# Substitutions in a minibinder against an actinomycete FHA domain-containing protein

The target was an FHA domain-containing protein from Actinomycetes.

Target sequence: MGDVTPEFAGSEIFRSDRYFKVWQYTVGHRRLILRSSRDRPPDTRIEIYFANVDLMLLRPSYDGLVIRRADDEECRQVGLDHGVEVEPGSLFLLGGGLRSFVVSAPPQWQEDEGEMNDPSWFGPLPGTR

Starting binder sequence: LKLKDNDDGTLEITTNKGTIIKIFLEGIKRVEIDKSDPDAVKIRLIYDDPRDPDNEIEFIFDADDLR

Folding the sequences together gives this model.
């Protein structure tokens, strides 16, 4: 079971070579799930869950994913670039520096044997199947 | 709910709760807006990546986000 541990700012908290896509976001609950594709013989499903999302800059998909907690200077820079306040410790970079990120509670992740259409391990989101 | 096409190549969605969603449109073939559910608006981004059998991303805005 993957878990986010408290770390110094700038530390890597998750790494996978899998292909991830934005699986679902529900605005009313401010929750985002990234889910791995099950397109190769390797085979588990990986889900990454972000809660309390205030700001995000996303690609539709990621070929390999490294999540890093941003340091205070990166938080300040994102705040300036996007015209919002970003609390220290709340910025999570998705690779490519400040060009992809989520401002949220610390992410959680789970690897399971779910199939493509199975419900999320983190439970149903409003409007999901 | 506000939609804006930014100069940096992102689609920006601002909710009535203040969340800002920016998504790079590189690789996106089209954007669909589905209002068939009276309690929700769904925005789908359609792309063509052979690694993804569904080729879409869906954002769901409930009734509170629409007012």
């Amino acid at each position: 079971m993957g878990d986010v541990t408290p770390e110094f700012a700038g530390s890597e908290i998750f790494r996978s070579d899998r292909y991830f896509k934005v699986w679902q976001y529900t605005v009313g609950h401010r929750r985002l799930i990234l889910r791995s594709s099950r397109d190769r013989p390797p085979d588990t499903r990986i889900e990454i869950y972000f809660a309390n999302v205030d700001l995000m800059l996303l690609r539709p998909s990621y070929d390999g994913l490294v999540i890093r907690r941003a340091d205070d200077e990166e938080c300040r820079q994102v705040g300036l670039d996007h015209g919002v306040e970003v609390e220290p410790g709340s910025l999570f970079l998705l690779g490519g520096g400040l060009r992809s990120f989520v401002v949220s509670a610390p992410p959680q992740w789970q690897e399971d044997e779910g199939e493509m259409n199975d419900p999320s391990w983190f439970g149903p989101l409003p409007g999901t199947r | 709910l506000k939609l804006k096409d930014n100069d940096d190549g992102t689609l920006e969605i601002t909710t009535n709760k203040g969340t800002i969603i920016k998504i790079f449109l590189e690789g996106i073939k089209r954007v669909e807006i589905d209002k068939s559910d009276p309690d929700a608006v769904k925005i789908r981004l359609i792309y063509d990546d052979p690694r993804d059998p569904d080729n879409e991303i869906e954002f769901i805005f409930d009734a509170d986000d629409l007012r």

All structures and binding outcomes described here came from computational prediction, and none was measured.

Step 1. The binder substitutions I21Y, E58W, F61S and D65F were predicted to diminish binding sharply. In the starting design, which served as the reference, I21 lay against target Y25 and M56, while binder F61 and D65 touched target V27. The variant could not be placed reliably on the target, so the loss could not be traced to a particular contact.

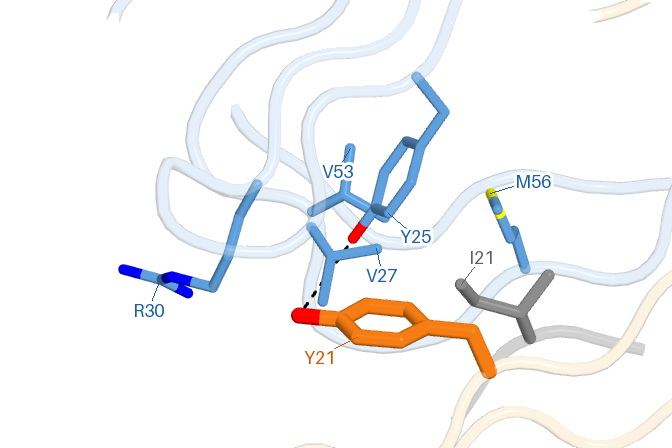
I21Y is shown with the old side chain in gray, the new one in orange, and target Y25, V27 and M56 in blue. Throughout, dashed lines are the polar contacts of just the one model drawn; the text goes by what most predictions agree on, which may be fewer bonds.

Step 2. T10M, K17Q and D54I left predicted binding about the same. In the binder's loops, Q17 hydrogen-bonded to the backbone of target G28 and met target R30, and I54 reached target M116. These gains may have been offset by the lost hydrogen bond from binder D49 to target Y19. The reference was unchanged.

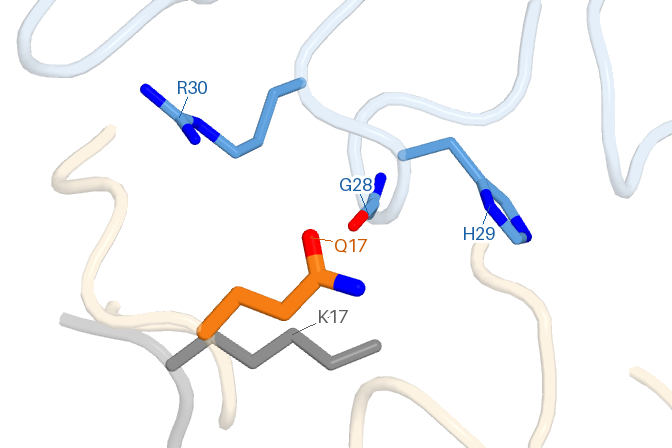
K17Q is shown beside target G28, H29 and R30.

Step 3. Together, F24L, Y47F, R51N and I60T were predicted to diminish binding. Binder R51 had rested on target Y19 and formed a salt bridge with target D63, whereas the short, neutral asparagine held no lasting contact. Binder positions 24 and 60 also lost backbone hydrogen bonds to target L58 and Y25, respectively. Any of these losses could have contributed, and the set was dropped.

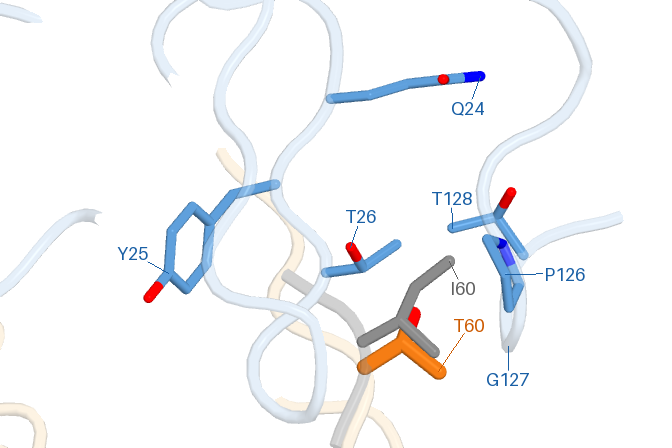
I60T appears with target Q24, Y25 and G127.

Step 4. With T10M, T15W and Y47N, predicted binding hardly changed, and the reference stayed. Binder W15 touched target V27 as threonine had. Binder N47 gave up the tyrosine's contact with target P60, while binder E26 gained a salt bridge to target R59. Either the ring at position 47 was dispensable or gains elsewhere made up for it.

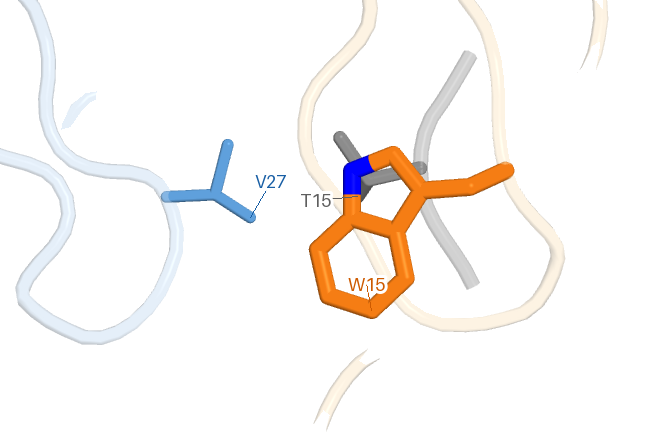
T15W is drawn next to target V27.

Step 5. K22T, F59M and F61M were predicted to diminish binding greatly and were discarded. Binder K22 had paired its backbone with target M56 and L58, lain along target L57 and hydrogen-bonded to target H82. The phenylalanines had met target Y25 and V27. No dependable arrangement emerged for the variant, though threonine was plausibly too short to do the lysine's work.

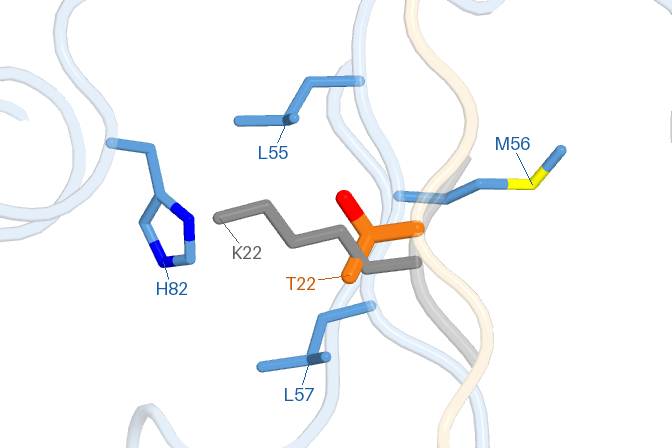
K22T, with the variant overlaid on the earlier design's pose, is shown near target M56, L57 and H82.

Step 6. L3I, F24D and D49N were predicted to boost binding, and this variant became the reference. On the binder's third strand, D24 kept the backbone bond to target L58 and formed a salt bridge with target R99, which phenylalanine had only leaned against. An acid probably suited this site because target R59 and R99 made it positively charged. Binder N49 touched target Y19 without the former hydrogen bond, and binder I3 stayed off the interface. The individual contributions were not separated.

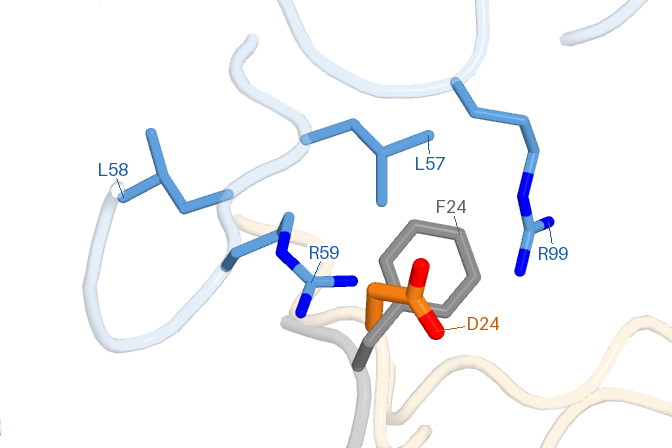
F24D is shown among target L57, L58, R59 and R99.

Step 7. The combination of D5E, K17N, A63G and D65E was predicted to boost binding and was carried forward as the reference. Binder K17 had lacked a stable contact, but N17 hydrogen-bonded to the backbone of target V27 and settled against target R30. Removing a positive charge near that arginine may have helped. The other new side chains made no lasting contact, although indirect effects remained possible. Binder T19 also recovered a hydrogen bond to the backbone of target V53, lost in step 6.

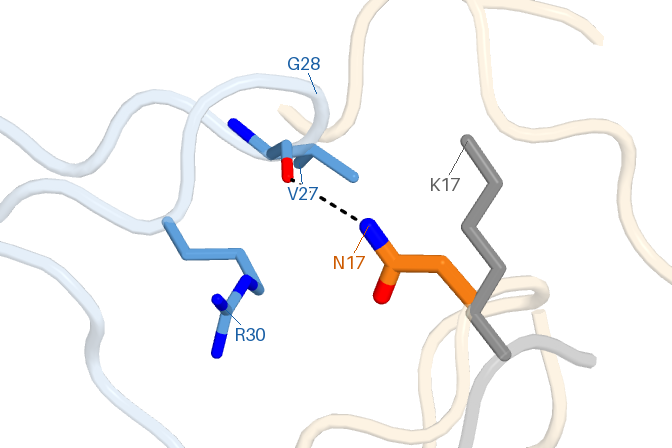
K17N appears alongside target V27, G28 and R30.

Step 8. D24L, R51N, I60T and F61L diminished predicted binding and were not kept. In the reference, binder D24 now formed its salt bridge with target R59, and binder R51 paired with target D39 and D63. The neutral replacements removed these charge pairs, and the binder shifted on the target. New backbone bonds from binder T60 to target W23 and Y25 apparently did not compensate.

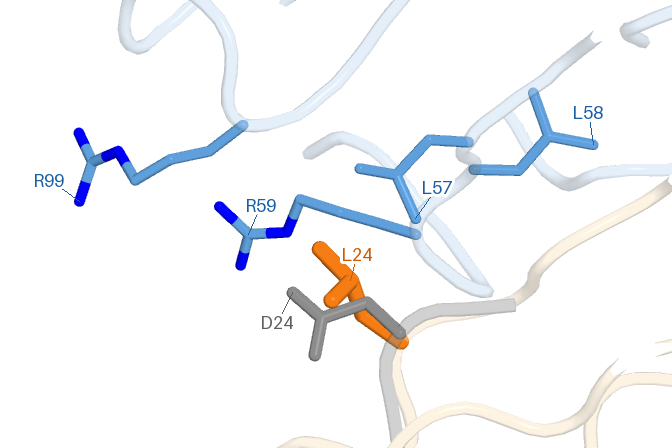
D24L is drawn with target L57, L58, R59 and R99.

Step 9. T10E, T19R and I21W were predicted to diminish binding severely, so the reference stood. Binder R19 gained a salt bridge to target D54, but lost threonine's hydrogen bond to target V53 and brought its positive charge close to target R30. Binder W21 still met target Y25 and M56, while binder I20 lost its backbone bond to target D54. Repulsion and added bulk may have loosened this end of the strand.

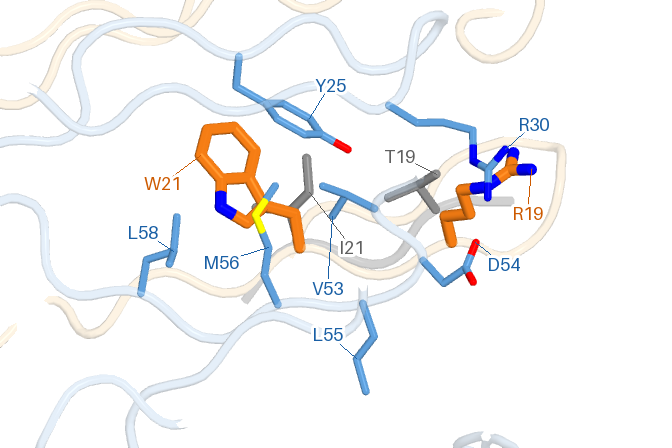
T19R and I21W are shown with target Y25, R30, V53, D54 and M56.

Step 10. For T10I, I20L and F61R, the prediction was diminished binding, and the set was dropped. Binder L20 still touched target L55 but lost the backbone bond to target D54. Charged R61 in the binder did not replace phenylalanine's nonpolar contact with target V27. The binder also moved, which made the effects hard to separate.

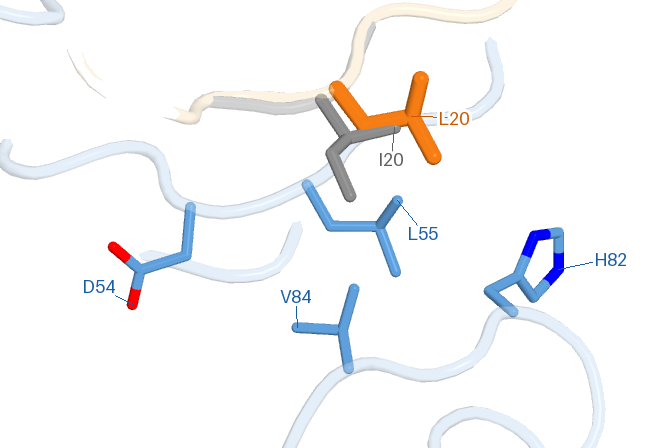
I20L is shown near target D54, L55, H82 and V84.

Step 11. N17K, N49D and R51K were predicted to diminish binding and were not adopted. Back at lysine, binder position 17 lost its hydrogen bond to target V27, while binder D49 still touched target Y19. Binder K51 kept the salt bridge to target D63 but no longer engaged target D39 or the backbone of target D17. Arginine's broad guanidinium group can probably serve these partners together in a way that lysine's amine cannot.

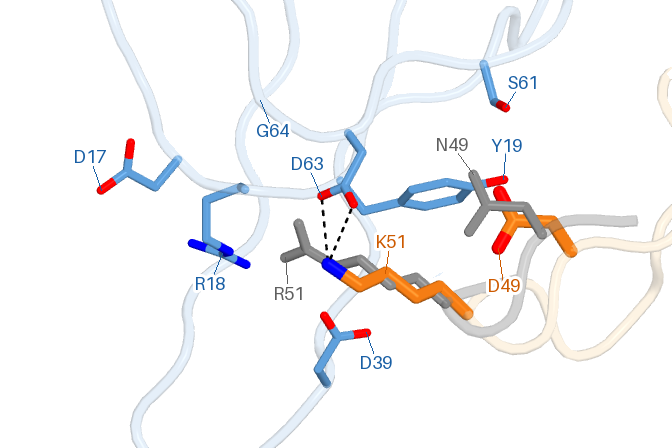
R51K and N49D appear with target D17, Y19, D39 and D63.

Step 12. D8E, T19R, K22E and I28V greatly diminished predicted binding, leaving the reference in place. Binder R19 again approached the like-charged target R30, this time without a compensating salt bridge. Binder E22 preserved the backbone pairing and a hydrogen bond to target H82, but no longer lay against that histidine. The smaller binder V28 only grazed target P60.

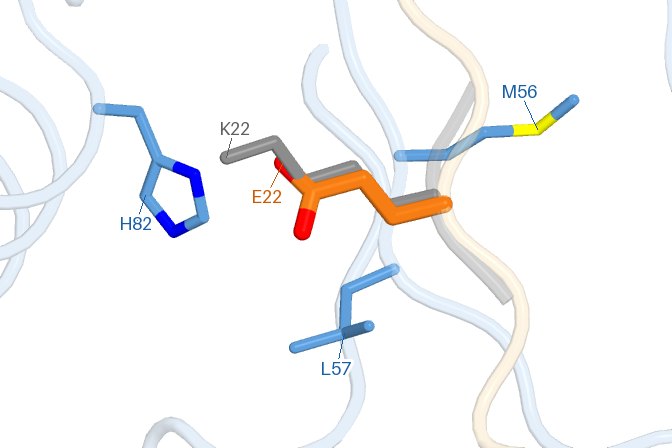
K22E is drawn beside target M56, L57 and H82.

Step 13. I20V, K29V and R51K were predicted to diminish binding and were set aside. Binder V20 retained isoleucine's contacts, and position 29 remained away from the interface. Binder K51 again held target D63 while losing target D17 and D39. This strengthened the case for arginine, although subtler costs from the valines could not be excluded.

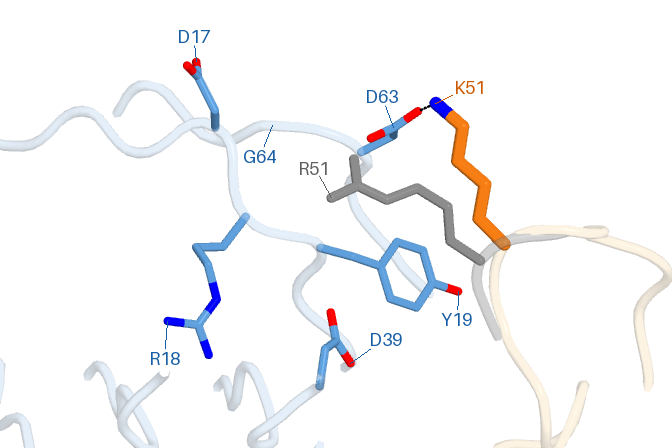
R51K is shown among target D17, Y19, D39 and D63.

Step 14. With I20T, D24K and Y47F, binding was predicted to diminish steeply, and the reference was retained. Binder K24 reached the backbone of target R99, but forfeited the salt bridge to target R59 and put a positive charge among arginines. Binder T20 lost the backbone bond to target D54, and binder F47 only brushed target P60. The charge reversal was a likely contributor.

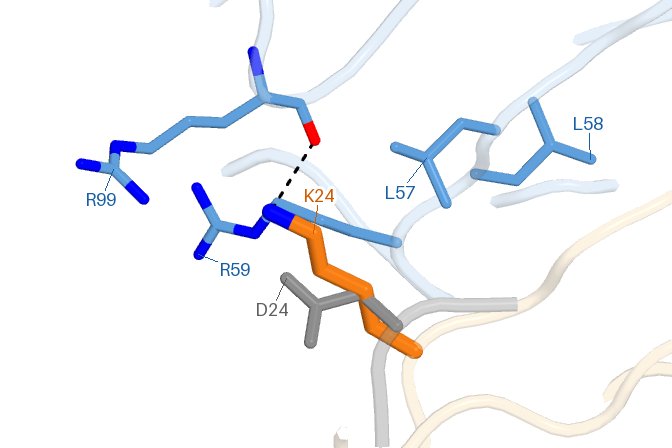
D24K appears next to target L57, L58, R59 and R99.

Step 15. D24I, D54I and D62N were predicted to diminish binding and were not carried forward. Binder I24 nestled against target L57, L58 and R59, and binder N62 gained a hydrogen bond to the backbone of target G127. The salt bridge to target R59 disappeared, as did hydrogen bonds from binder N17 and R51. As in step 8, nonpolar contact seemed a poor exchange for the aspartate's charge.

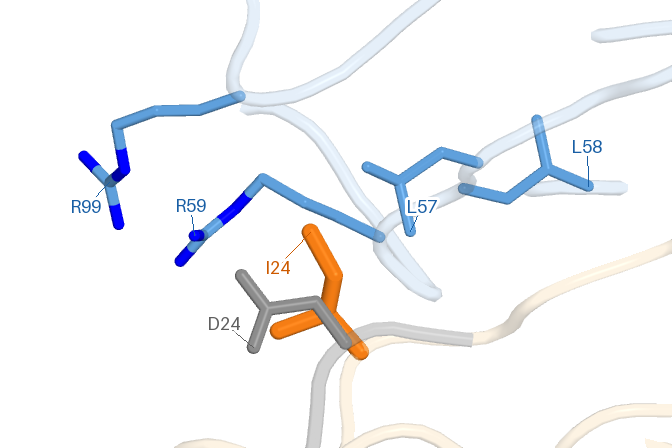
D24I is shown with target L57, L58, R59 and R99.

Step 16. I21L, N49F and F59M strongly diminished predicted binding, and none was kept. Each preserved its partners: binder L21 met target Y25 and M56, binder F49 met target Y19, and binder M59 met target V22. The new ring also touched target D63 and may have disturbed binder R51, which lost its salt bridge to target D39. The contacts did not fully explain so large a decline.

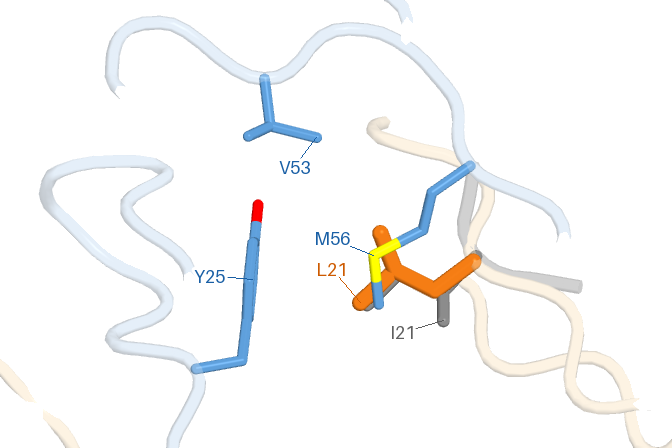
I21L is drawn near target Y25, V53 and M56.

Step 17. T19F, F61I and D62P were predicted to diminish binding, so the reference remained. Binder F19 covered target V53, D54 and M56 but lacked threonine's hydrogen-bonding hydroxyl. Its neighbor I20 lost backbone pairing with target D54 and M56, suggesting that the ring pushed the strands apart. Binder I61 still touched target V27, and binder P62 made no lasting contact.

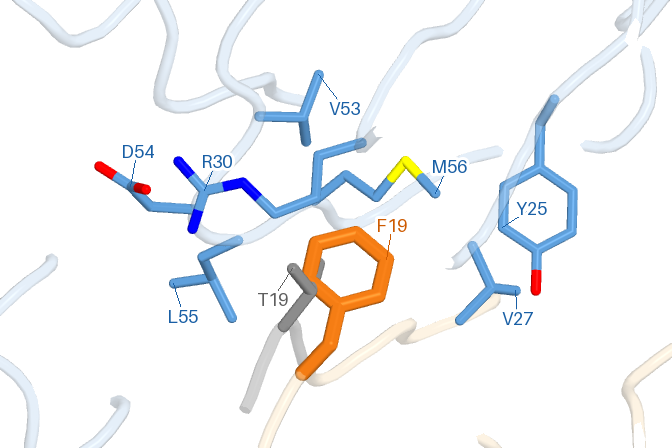
T19F appears with target R30, V53, D54 and M56.

The best design overall was the reference from step 7, carrying L3I, D5E, K17N, F24D, D49N, A63G and D65E. It was predicted to bind far better than the starting design, and its interface was modelled with confidence.

Final binder sequence: LKIKENDDGTLEITTNNGTIIKIDLEGIKRVEIDKSDPDAVKIRLIYDNPRDPDNEIEFIFDGDELR

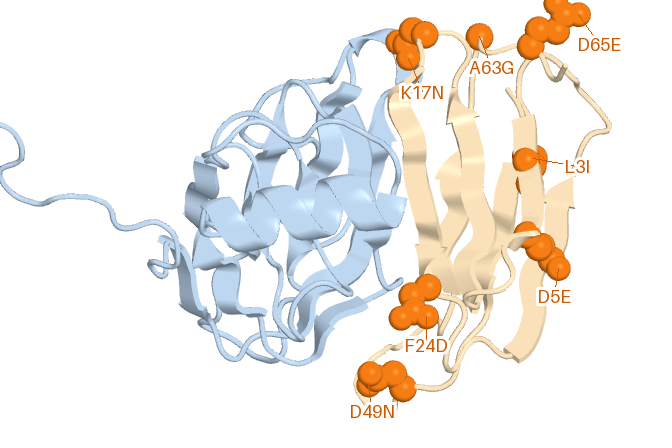
The whole final complex is shown with the target in pale blue, the binder in pale orange, and side chains that differ from the start as orange spheres.

The predictions favored a binder whose third strand paired, through the backbones of I20, K22 and D24, with target D54, M56 and L58. Along that strand they favored a small hydrogen-bonding threonine at 19, isoleucines at 20 and 21 against target L55, Y25 and M56, and a long lysine at 22 reaching target H82. Phenylalanines at binder positions 59 and 61 added nonpolar contact with target V22 and V27.

Around this core, the favored binder residues were aspartate at 24 near target R59 and R99, neutral asparagine at 17 beside target R30, and arginine at 51 for target D39 and D63. The predictions disfavored arginine or a bulky ring at binder position 19, nonpolar or positive side chains at 24, shorter ones at 51, and every replacement tried at 20, 21, 22, 59 and 61. Because substitutions always came in groups, each of these preferences remained an inference.